Researcher: How does an antibody grip a surface where aromatic and aliphatic side chains lie among exposed carboxylates? It has to cover the greasy parts while leaving the charges with partners or water. That is the problem at this site on RlmH, a 23S rRNA (pseudouridine(1915)-N(3))-methyltransferase from Eubacteriales.

The target sequence is: MTYHIYCNQKSIRTHYAEAIAEFTKRLSAYCSTQLHCADNLSEFYLEYKANHALLWIQSGPSSYTSEEFASFINALQQQGSSTVHILIGYSTDELNALYEQLGYDTSVTFLSLTSFQLSTETIGLMCYEQLYRAYTILQGKTYHK

The starting antibody Fv is: VH: DVQLQESGPSLVKPSQTLSLTCSVTGDSVASGSWSWIRKFPGNRLEYMGYVNYKGKANYNPSLKSRISITRDTSKNQYYLDLNSVTTEDTATYYCANMFLEYWGQGTLVTVSA VL: DIVLTQSPATLSVTPGNSVSLSCRASQSIQIVLHWYQQKSHESPRLLIKFAYTLQSGIPSRFSGSGSGTDFTLSINSVETEDFGMYFCQQRKKSPLTFGGGTKLEIK

Co-folded model of the target and the binder:
């Protein structure tokens, strides 16, 4: 499994980058991750293919528990998906442009990690932690609080 | 300010072709995607179809044998042609961008002998 | 085709009170549901896109909620300018379809 995480920021602050690097190291036992920091989706359009999974991180009441998210990740693997794109902090205008560019039949999964309004880089870090937690759940390992 | 304006006949005879023009100002027809919607008597809305920024059209399957949506980027206009109309095609016709953020004022077209 | 069922067909309210309008989809459309307002003799106006996102220029008394098959448009403290027709639309699957509408009228 390869995860491309896209944050709608030109860069992230050092302490966020260091925390993400730690999770990237831990995640390397299970999957490959790559962080893309840009105020546009140009890199996404270069990397995306129609058989890849596409997750849109949204605001709102829709949420998984950590175990539901682990089940979702497992389902992607069982379906044979090899690459997942996770889009964080992009606007609904950019979502409309994505549908126009890729086609309206593009399968987009919408996910809310929290009902709080948080910075894009904080949501990015949460995404990395939740990915790591999902893999420890699937492997039957304990991830201490 | 994006503005859309429908123009065309208000009365069409059965079996004829209904032809409407949408004039766009404040944006380029060439760089966007543009749609037609109609509202029947009784407040039922129907999405008819669109033409995308590459000039490719997509139509509601219920209309696909009768509908054509085209554009003229040099005039900054796009068009609706609906063939073989019946009285059931009597409706108010709207042009709008693909995402229905900007709407024309609407034009009532009556199909009557 | 995905059928959108709006209820109630007509809703009478005294200005200043709050209301909720329902839209139910015949199958899951996730959050790909949009809300429109149409006043008498006017064109439709986009209020909310993707179930929750307020369109630029729309007053904050409007809000949306729901996902999957059940959606709600809420108007907090209805104003006299809010009376008219309200339509939901799904854009998840072609053909794009509208609900039958809810008429919001003065009590």
């Amino acid at each position: 499994m390869t995860y491309h995480i896209y944050c709608n920021q030109k860069s992230i602050r050092t302490h966020y980058a260091e925390a993400i690097a730690e999770f990237t190291k831990r995640l390397s036992a299970y999957c490959s991750t790559q962080l893309h920091c840009a105020d546009n989706l140009s890199e996404f359009y270069l990397e995306y293919k129609a058989n890849h999974a596409l997750l849109w991180i949204q605001s709102g009441p829709s949420s998984y528990t950590s175990e539901e998210f682990a089940s979702f990740i497992n389902a992607l693997q069982q379906q044979g998906s090899s690459t997942v794109h996770i889009l964080i902090g992009y606007s609904t205008d950019e979502l409309n442009a994505l549908y126009e560019q890729l086609g309206y039949d593009t399968s987009v999964t919408f996910l809310s990690l929290t009902s709080f309004q948080l910075s894009t880089e904080t949501i990015g870090l949460m995404c990395y932690e939740q990915l790591y937690r999902a893999y420890t759940i699937l492997q039957g390992k304990t991830y201490h609080k | 300010d994006v503005q859309l304006q429908e123009s065309g006949p208000s009365l069409v005879k059965p079996s004829q072709t209904l032809s409407l023009t949408c004039s766009v100002t404040g944006d380029s027809v060439a760089s966007g995607s543009w749609s037609w919607i109609r509202k029947f008597p009784g407040n039922r809305l129907e999405y008819m179809g669109y033409v995308n920024y590459k000039g490719k059209a997509n139509y509601n399957p219920s209309l696909k044998s009768r509908i054509s949506i085209t554009r003229d980027t040099s005039k900054n206009q796009y068009y609706l042609d609906l063939n073989s109309v019946t009285t059931e095609d009597t409706a108010t016709y709207y042009c709008a961008n693909m995402f229905l953020e900007y709407w024309g004022q609407g034009t009532l077209v009556t199909v009557s002998a | 085709d995905i059928v959108l069922t709006q209820s109630p067909a007509t809703l009478s309210v005294t200005p200043g009170n709050s209301v909720s309008l329902s839209c139910r989809a015949s199958q899951s459309i996730q959050i790909v549901l949009h809300w429109y307002q149409q006043k008498s003799h006017e064109s439709p106006r986009l209020l909310i896109k993707f179930a929750y996102t307020l369109q630029s220029g729309i007053p904050s008394r409007f809000s949306g909620s729901g996902s999957g098959t059940d959606f709600t448009l809420s108007i907090n403290s209805v104003e006299t300018e809010d009376f008219g027709m309200y339509f939901c639309q799904q854009r998840k699957k072609s053909p794009l379809t509208f609900g039958g509408g809810t008429k919001l009228e003065i009590k």

Modeller: Numbering runs sequentially along each chain, not by an antibody scheme. All structures and outcomes here are computed, and none has experimental confirmation. Each variant is compared with the reference, the best design so far.

Researcher: Is light-chain R91V likely to harm binding?

Modeller: Yes, it is likely harmful. In CDR-L3, the arginine only grazes target Y104, whereas valine packs against it. Heavy-chain M98 and light-chain Q30 also gain contacts, and heavy-chain E101 no longer sits near the like charge of target D93. But light-chain K49 loses its salt bridge to D93, which may outweigh those gains.

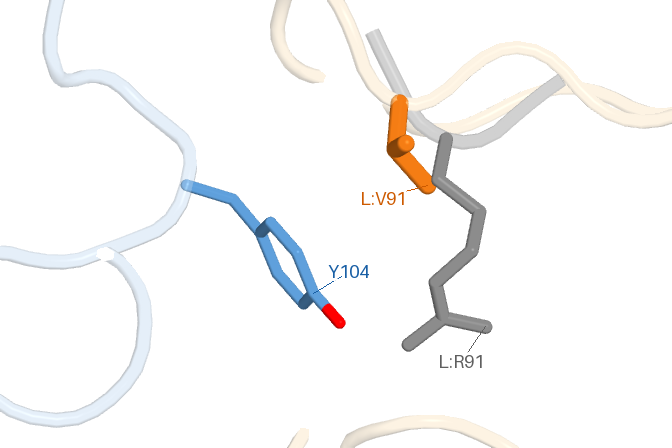
Light-chain R91V beside target Y104, with the old side chain gray, the new one orange and target residues blue. The close-ups each come from a single predicted structure, whose polar contacts are dashed; a bond that most other predictions lack is treated as absent in the text.

Researcher: Does light-chain F50L raise binding?

Modeller: No, predicted binding falls sharply. This CDR-L2 phenylalanine lies across target T92, L95, N96 and Y99 on a helix. With leucine, the complex cannot be placed reliably. Leucine is also hydrophobic, so the ring's broad, flat face probably matters.

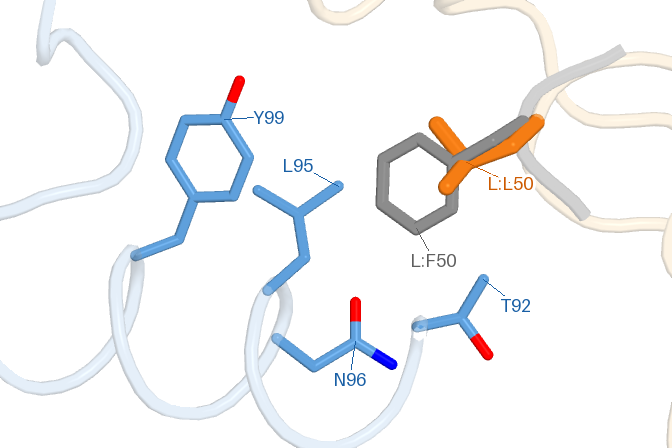
Light-chain F50L with target T92, L95, N96 and Y99.

Researcher: With heavy-chain F99Y, would the binder hold on more firmly?

Modeller: No, far less firmly in the prediction. The CDR-H3 phenylalanine rests against target N96 and Y104. Tyrosine adds only a hydroxyl, which may be awkward to accommodate, but its pose is too uncertain to show why.

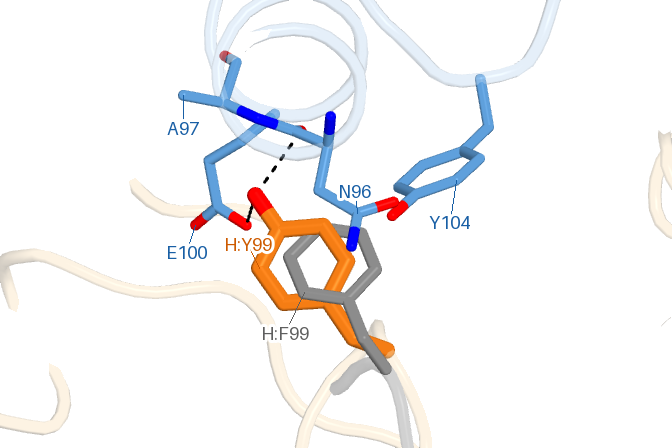
Heavy-chain F99Y with target N96, A97, E100 and Y104.

Researcher: Would you expect light-chain Q30N to loosen the hold?

Modeller: Yes, I would expect it to loosen greatly. The CDR-L1 glutamine leans on target F110, in a strand, and the variant has no dependable binding mode. Asparagine keeps the amide but is a methylene shorter, so reach may be the issue.

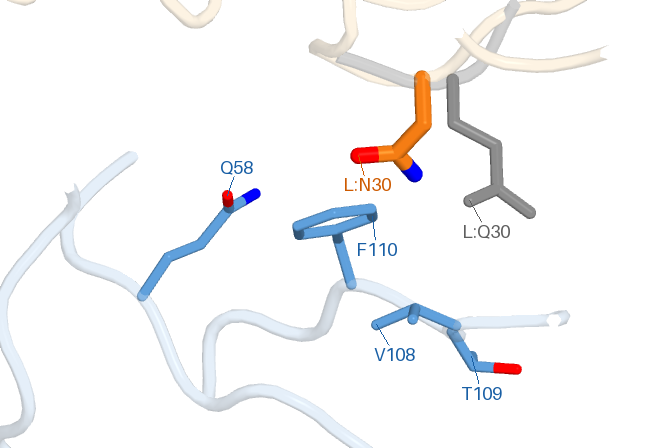
Light-chain Q30N with target Q58, V108, T109 and F110.

Researcher: After light-chain F50S, how well does it bind?

Modeller: Probably much less well. No convincing complex emerges. Serine is small and polar, and presumably leaves bare the stretch from target T92 to Y99 that the ring covers.

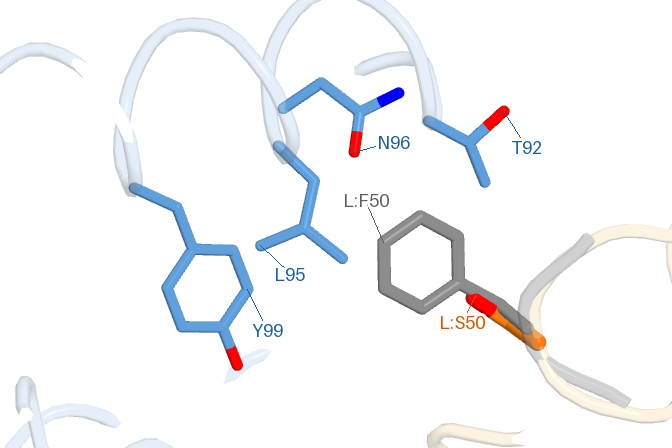
Light-chain F50S, laid onto the earlier design's pose, with target T92, L95, N96 and Y99.

Researcher: Does a variant combining heavy-chain Y50M and F99T with light-chain Q30D and F50M hold on more tightly?

Modeller: Seemingly not; its predicted grip is far weaker and its placement unreliable. It removes the heavy-chain rings that meet target Y104, the light-chain ring on the helix and the glutamine on target F110. No single edit can take the blame, so the starting design remains the reference.

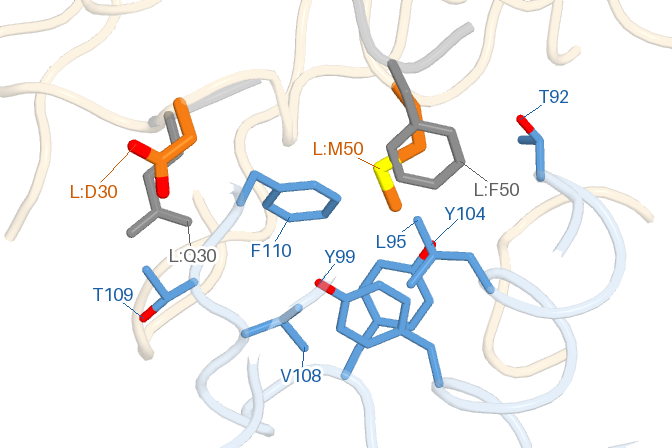
Light-chain F50M and Q30D with target T92, L95, Y99, Y104 and F110.

Researcher: Is light-chain T53D likely to be harmful?

Modeller: No, it is likely beneficial. The CDR-L2 threonine simply packs against target T92. Aspartate keeps that contact and adds a hydrogen bond to it. A carboxylate is a good acceptor for a threonine hydroxyl, which plausibly explains the gain. This variant becomes the reference.

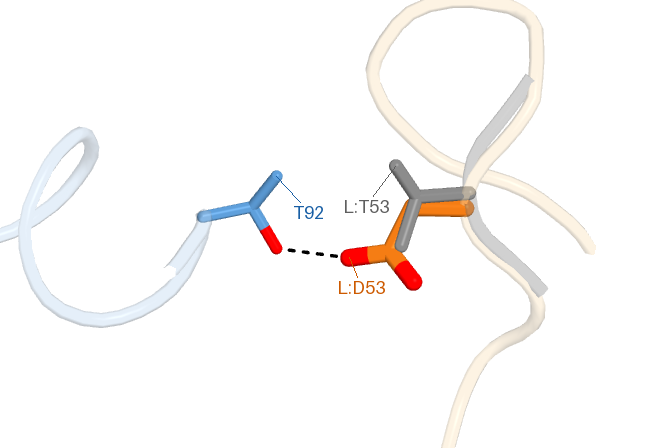
Light-chain T53D beside target T92.

Researcher: On that background, does heavy-chain F99Y raise binding?

Modeller: It doesn't; it lowers predicted binding. Here the phenylalanine touches target N96, Y99 and E100. Tyrosine hydrogen-bonds to E100 and to the backbone of N96 and A97, but gives up packing on target Y99, while light-chain Q30 loses a hydrogen bond to the target F110 backbone. Polar groups must shed water to pair, so the new bonds may not repay those losses.

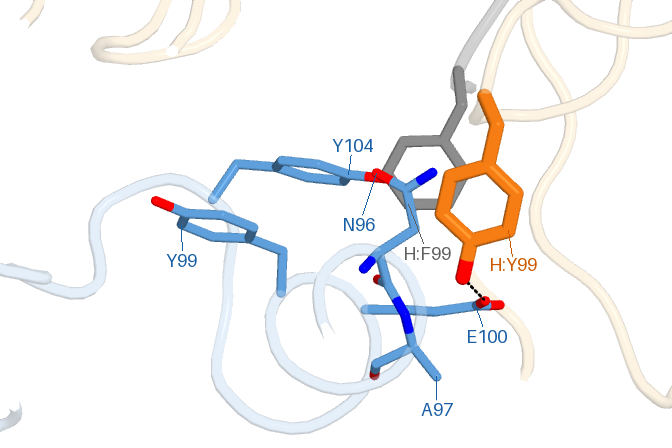
Heavy-chain F99Y with target N96, A97, Y99, E100 and Y104.

Researcher: Would light-chain I31T give a firmer hold?

Modeller: No, the modelled hold is much weaker. The CDR-L1 isoleucine packs on target Q58 and F110. Threonine stays on Q58 and hydrogen-bonds to it, but leaves F110. Light-chain F50 now reaches F110 and light-chain K49 bonds to target T92, yet these apparently cannot replace the isoleucine's nonpolar contact.

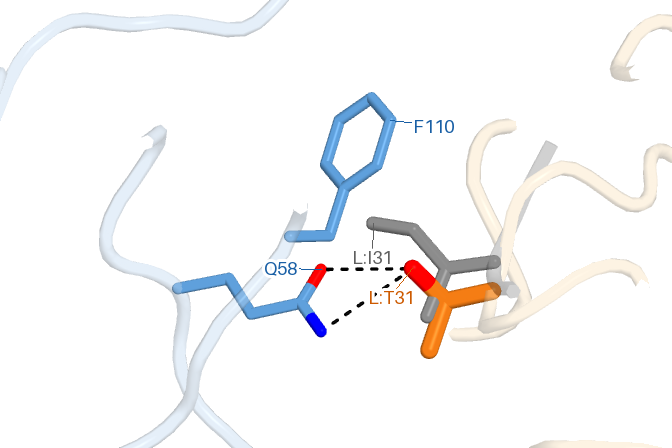
Light-chain I31T with target Q58 and F110.

Researcher: Would you expect heavy-chain S33T, Y53V and F99W, together with light-chain L96R, to loosen the hold?

Modeller: Yes, it is predicted to loosen greatly. In the reference, heavy-chain S33 in CDR-H1 hydrogen-bonds to target E100, and heavy-chain Y53 in CDR-H2 packs on E100 and Q101, bonding to the latter. The threonine switches to target Y104, the valine scarcely reaches E100, and the tryptophan also trades E100 for Y104. In CDR-L3, arginine loses the leucine's packing on Y104 and finds no stable partner, while light-chain F50 slips off target Y99. Deserting E100 may be costly, but the edits cannot be separated.

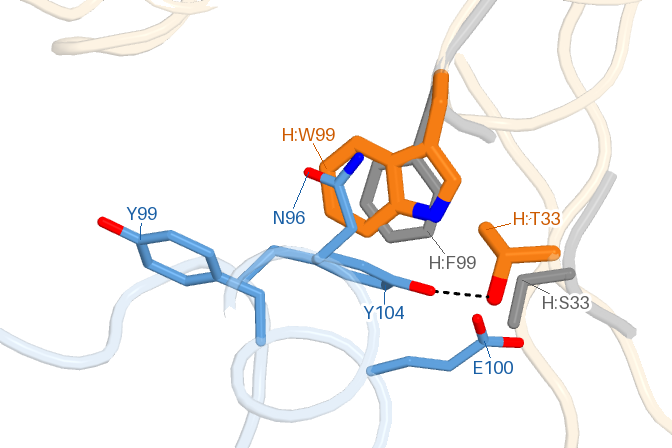
Heavy-chain F99W and S33T with target N96, Y99, E100 and Y104.

Researcher: After heavy-chain S33P alone, how well does it bind?

Modeller: Probably far less well, with no trustworthy pose. The serine packs on target E100 and hydrogen-bonds to it through both backbone and side chain. Proline has neither a backbone NH nor a hydroxyl to offer a carboxylate, and it may also distort the loop.

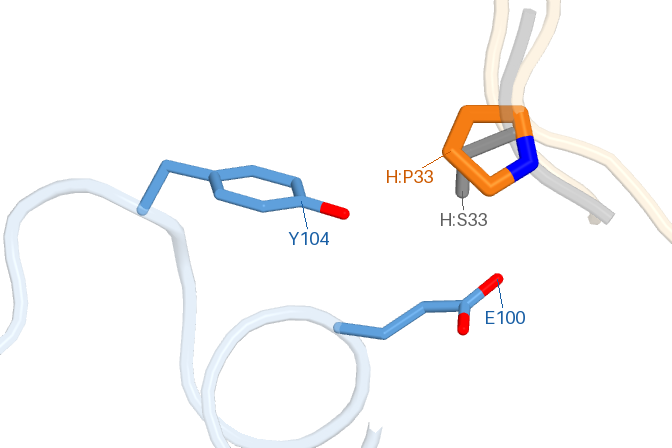
Heavy-chain S33P with target E100 and Y104.

Researcher: Does the heavy-chain G32R variant hold on more tightly?

Modeller: Seemingly yes, by the prediction. Both glycine and arginine at this CDR-H1 position only brush target E100, so the contacts don't explain it. A positive charge near an acidic surface may help at a distance. This variant is the new reference.

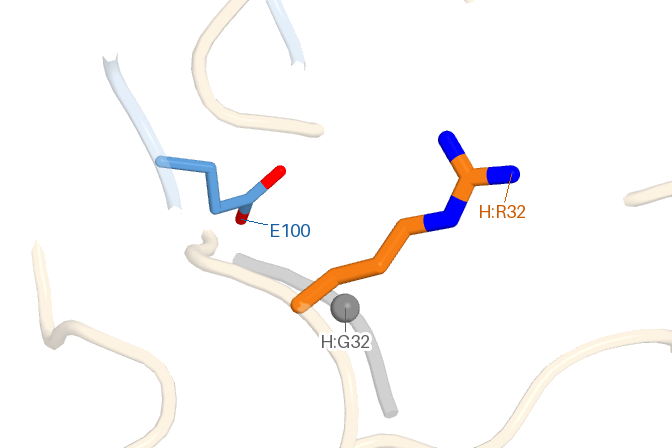
Heavy-chain G32R near target E100.

Researcher: Are heavy-chain Y53F, M98F and F99T, together with light-chain R91N, likely to do harm?

Modeller: No, the set is likely beneficial and becomes the reference. In CDR-H3, heavy-chain M98 packs only on target Y104, whereas phenylalanine spreads over Y99, E100, G103 and Y104 and makes a backbone hydrogen bond to Y104. The neighbouring threonine keeps just target N96, so the new ring seems to take over ground from the old one. Heavy-chain Y53F exchanges packing on target E100 and a bond to the Q101 backbone for packing on Q101. Light-chain R91N goes from grazing target N96 to resting on Y104.

Elsewhere, heavy-chain R32 now forms a salt bridge with target E100, although heavy-chain S33 loses its side-chain bond there. Light-chain S94 gains hydrogen bonds to target D105 and the Y104 backbone. The credit belongs to the whole set.

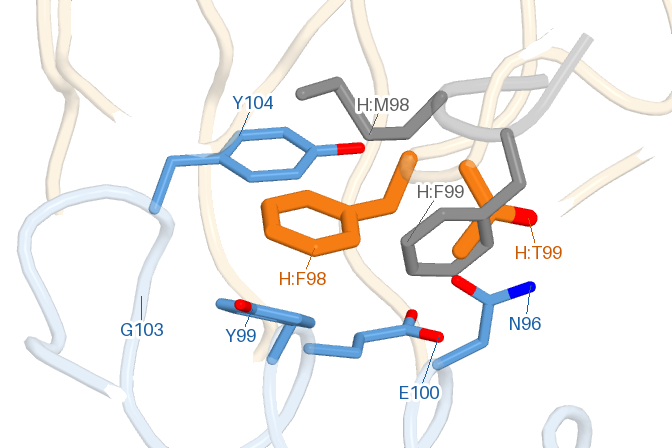
Heavy-chain M98F and F99T with target N96, Y99, E100, G103 and Y104.

Researcher: Does heavy-chain E101D raise binding?

Modeller: It doesn't; predicted binding is about flat. The shorter CDR-H3 side chain withdraws from the like charge of target D93 and makes no lasting target contact, but light-chain S94 loses its bond to target D105. The effects may cancel, and the reference stands.

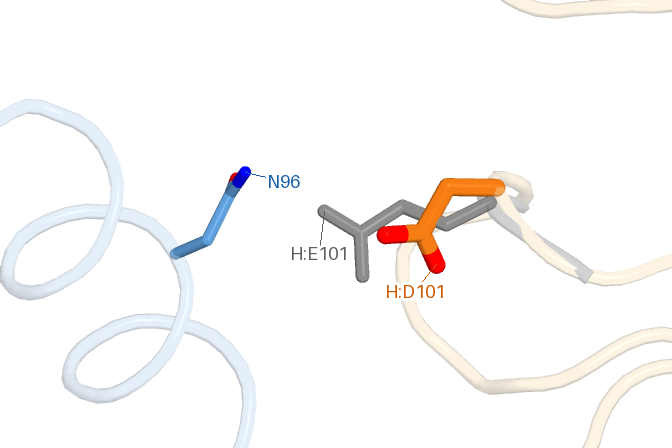
Heavy-chain E101D with target N96.

Researcher: Which design is best overall?

Modeller: The one carrying heavy-chain G32R, Y53F, M98F and F99T with light-chain T53D and R91N. It is predicted to bind far better than the start, with a confidently modelled interface.

Its sequence is: VH: DVQLQESGPSLVKPSQTLSLTCSVTGDSVASRSWSWIRKFPGNRLEYMGYVNFKGKANYNPSLKSRISITRDTSKNQYYLDLNSVTTEDTATYYCANFTLEYWGQGTLVTVSA VL: DIVLTQSPATLSVTPGNSVSLSCRASQSIQIVLHWYQQKSHESPRLLIKFAYDLQSGIPSRFSGSGSGTDFTLSINSVETEDFGMYFCQQNKKSPLTFGGGTKLEIK

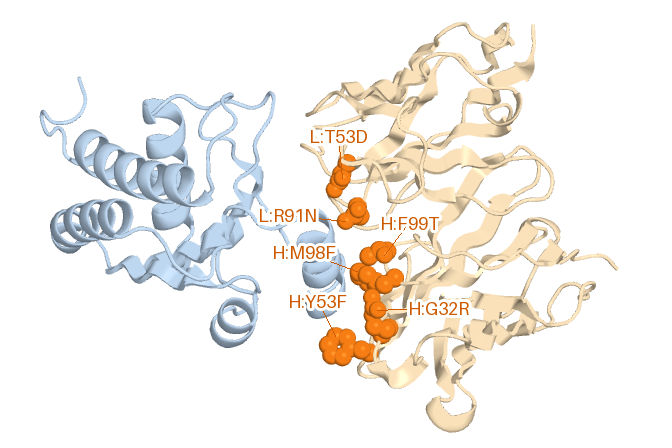
The whole final complex, with the target pale blue, the binder pale orange and side chains that differ from the start as orange spheres.

Researcher: So what does this target want from a binder?

Modeller: The predictions favor broad nonpolar cover with well-placed polar partners. The target helix from T92 to Y99 suits phenylalanine at light-chain 50, flanked by an aspartate at light-chain 53 for T92 and a lysine at light-chain 49 for D93. Target F110 suits the long glutamine at light-chain 30 and the hydrophobic isoleucine at light-chain 31. Target E100 suits serine at heavy-chain 33 with arginine beside it at 32. Around target Y104, the favored combination has phenylalanine at heavy-chain 98 and threonine at 99, supported by heavy-chain Y50 and light-chain N91, S94 and L96.

They disfavor shrinking light-chain 30, 31 or 50, valine at light-chain 91, proline at heavy-chain 33 and tyrosine at heavy-chain 99. An added hydrogen bond looks most useful when the existing packing survives.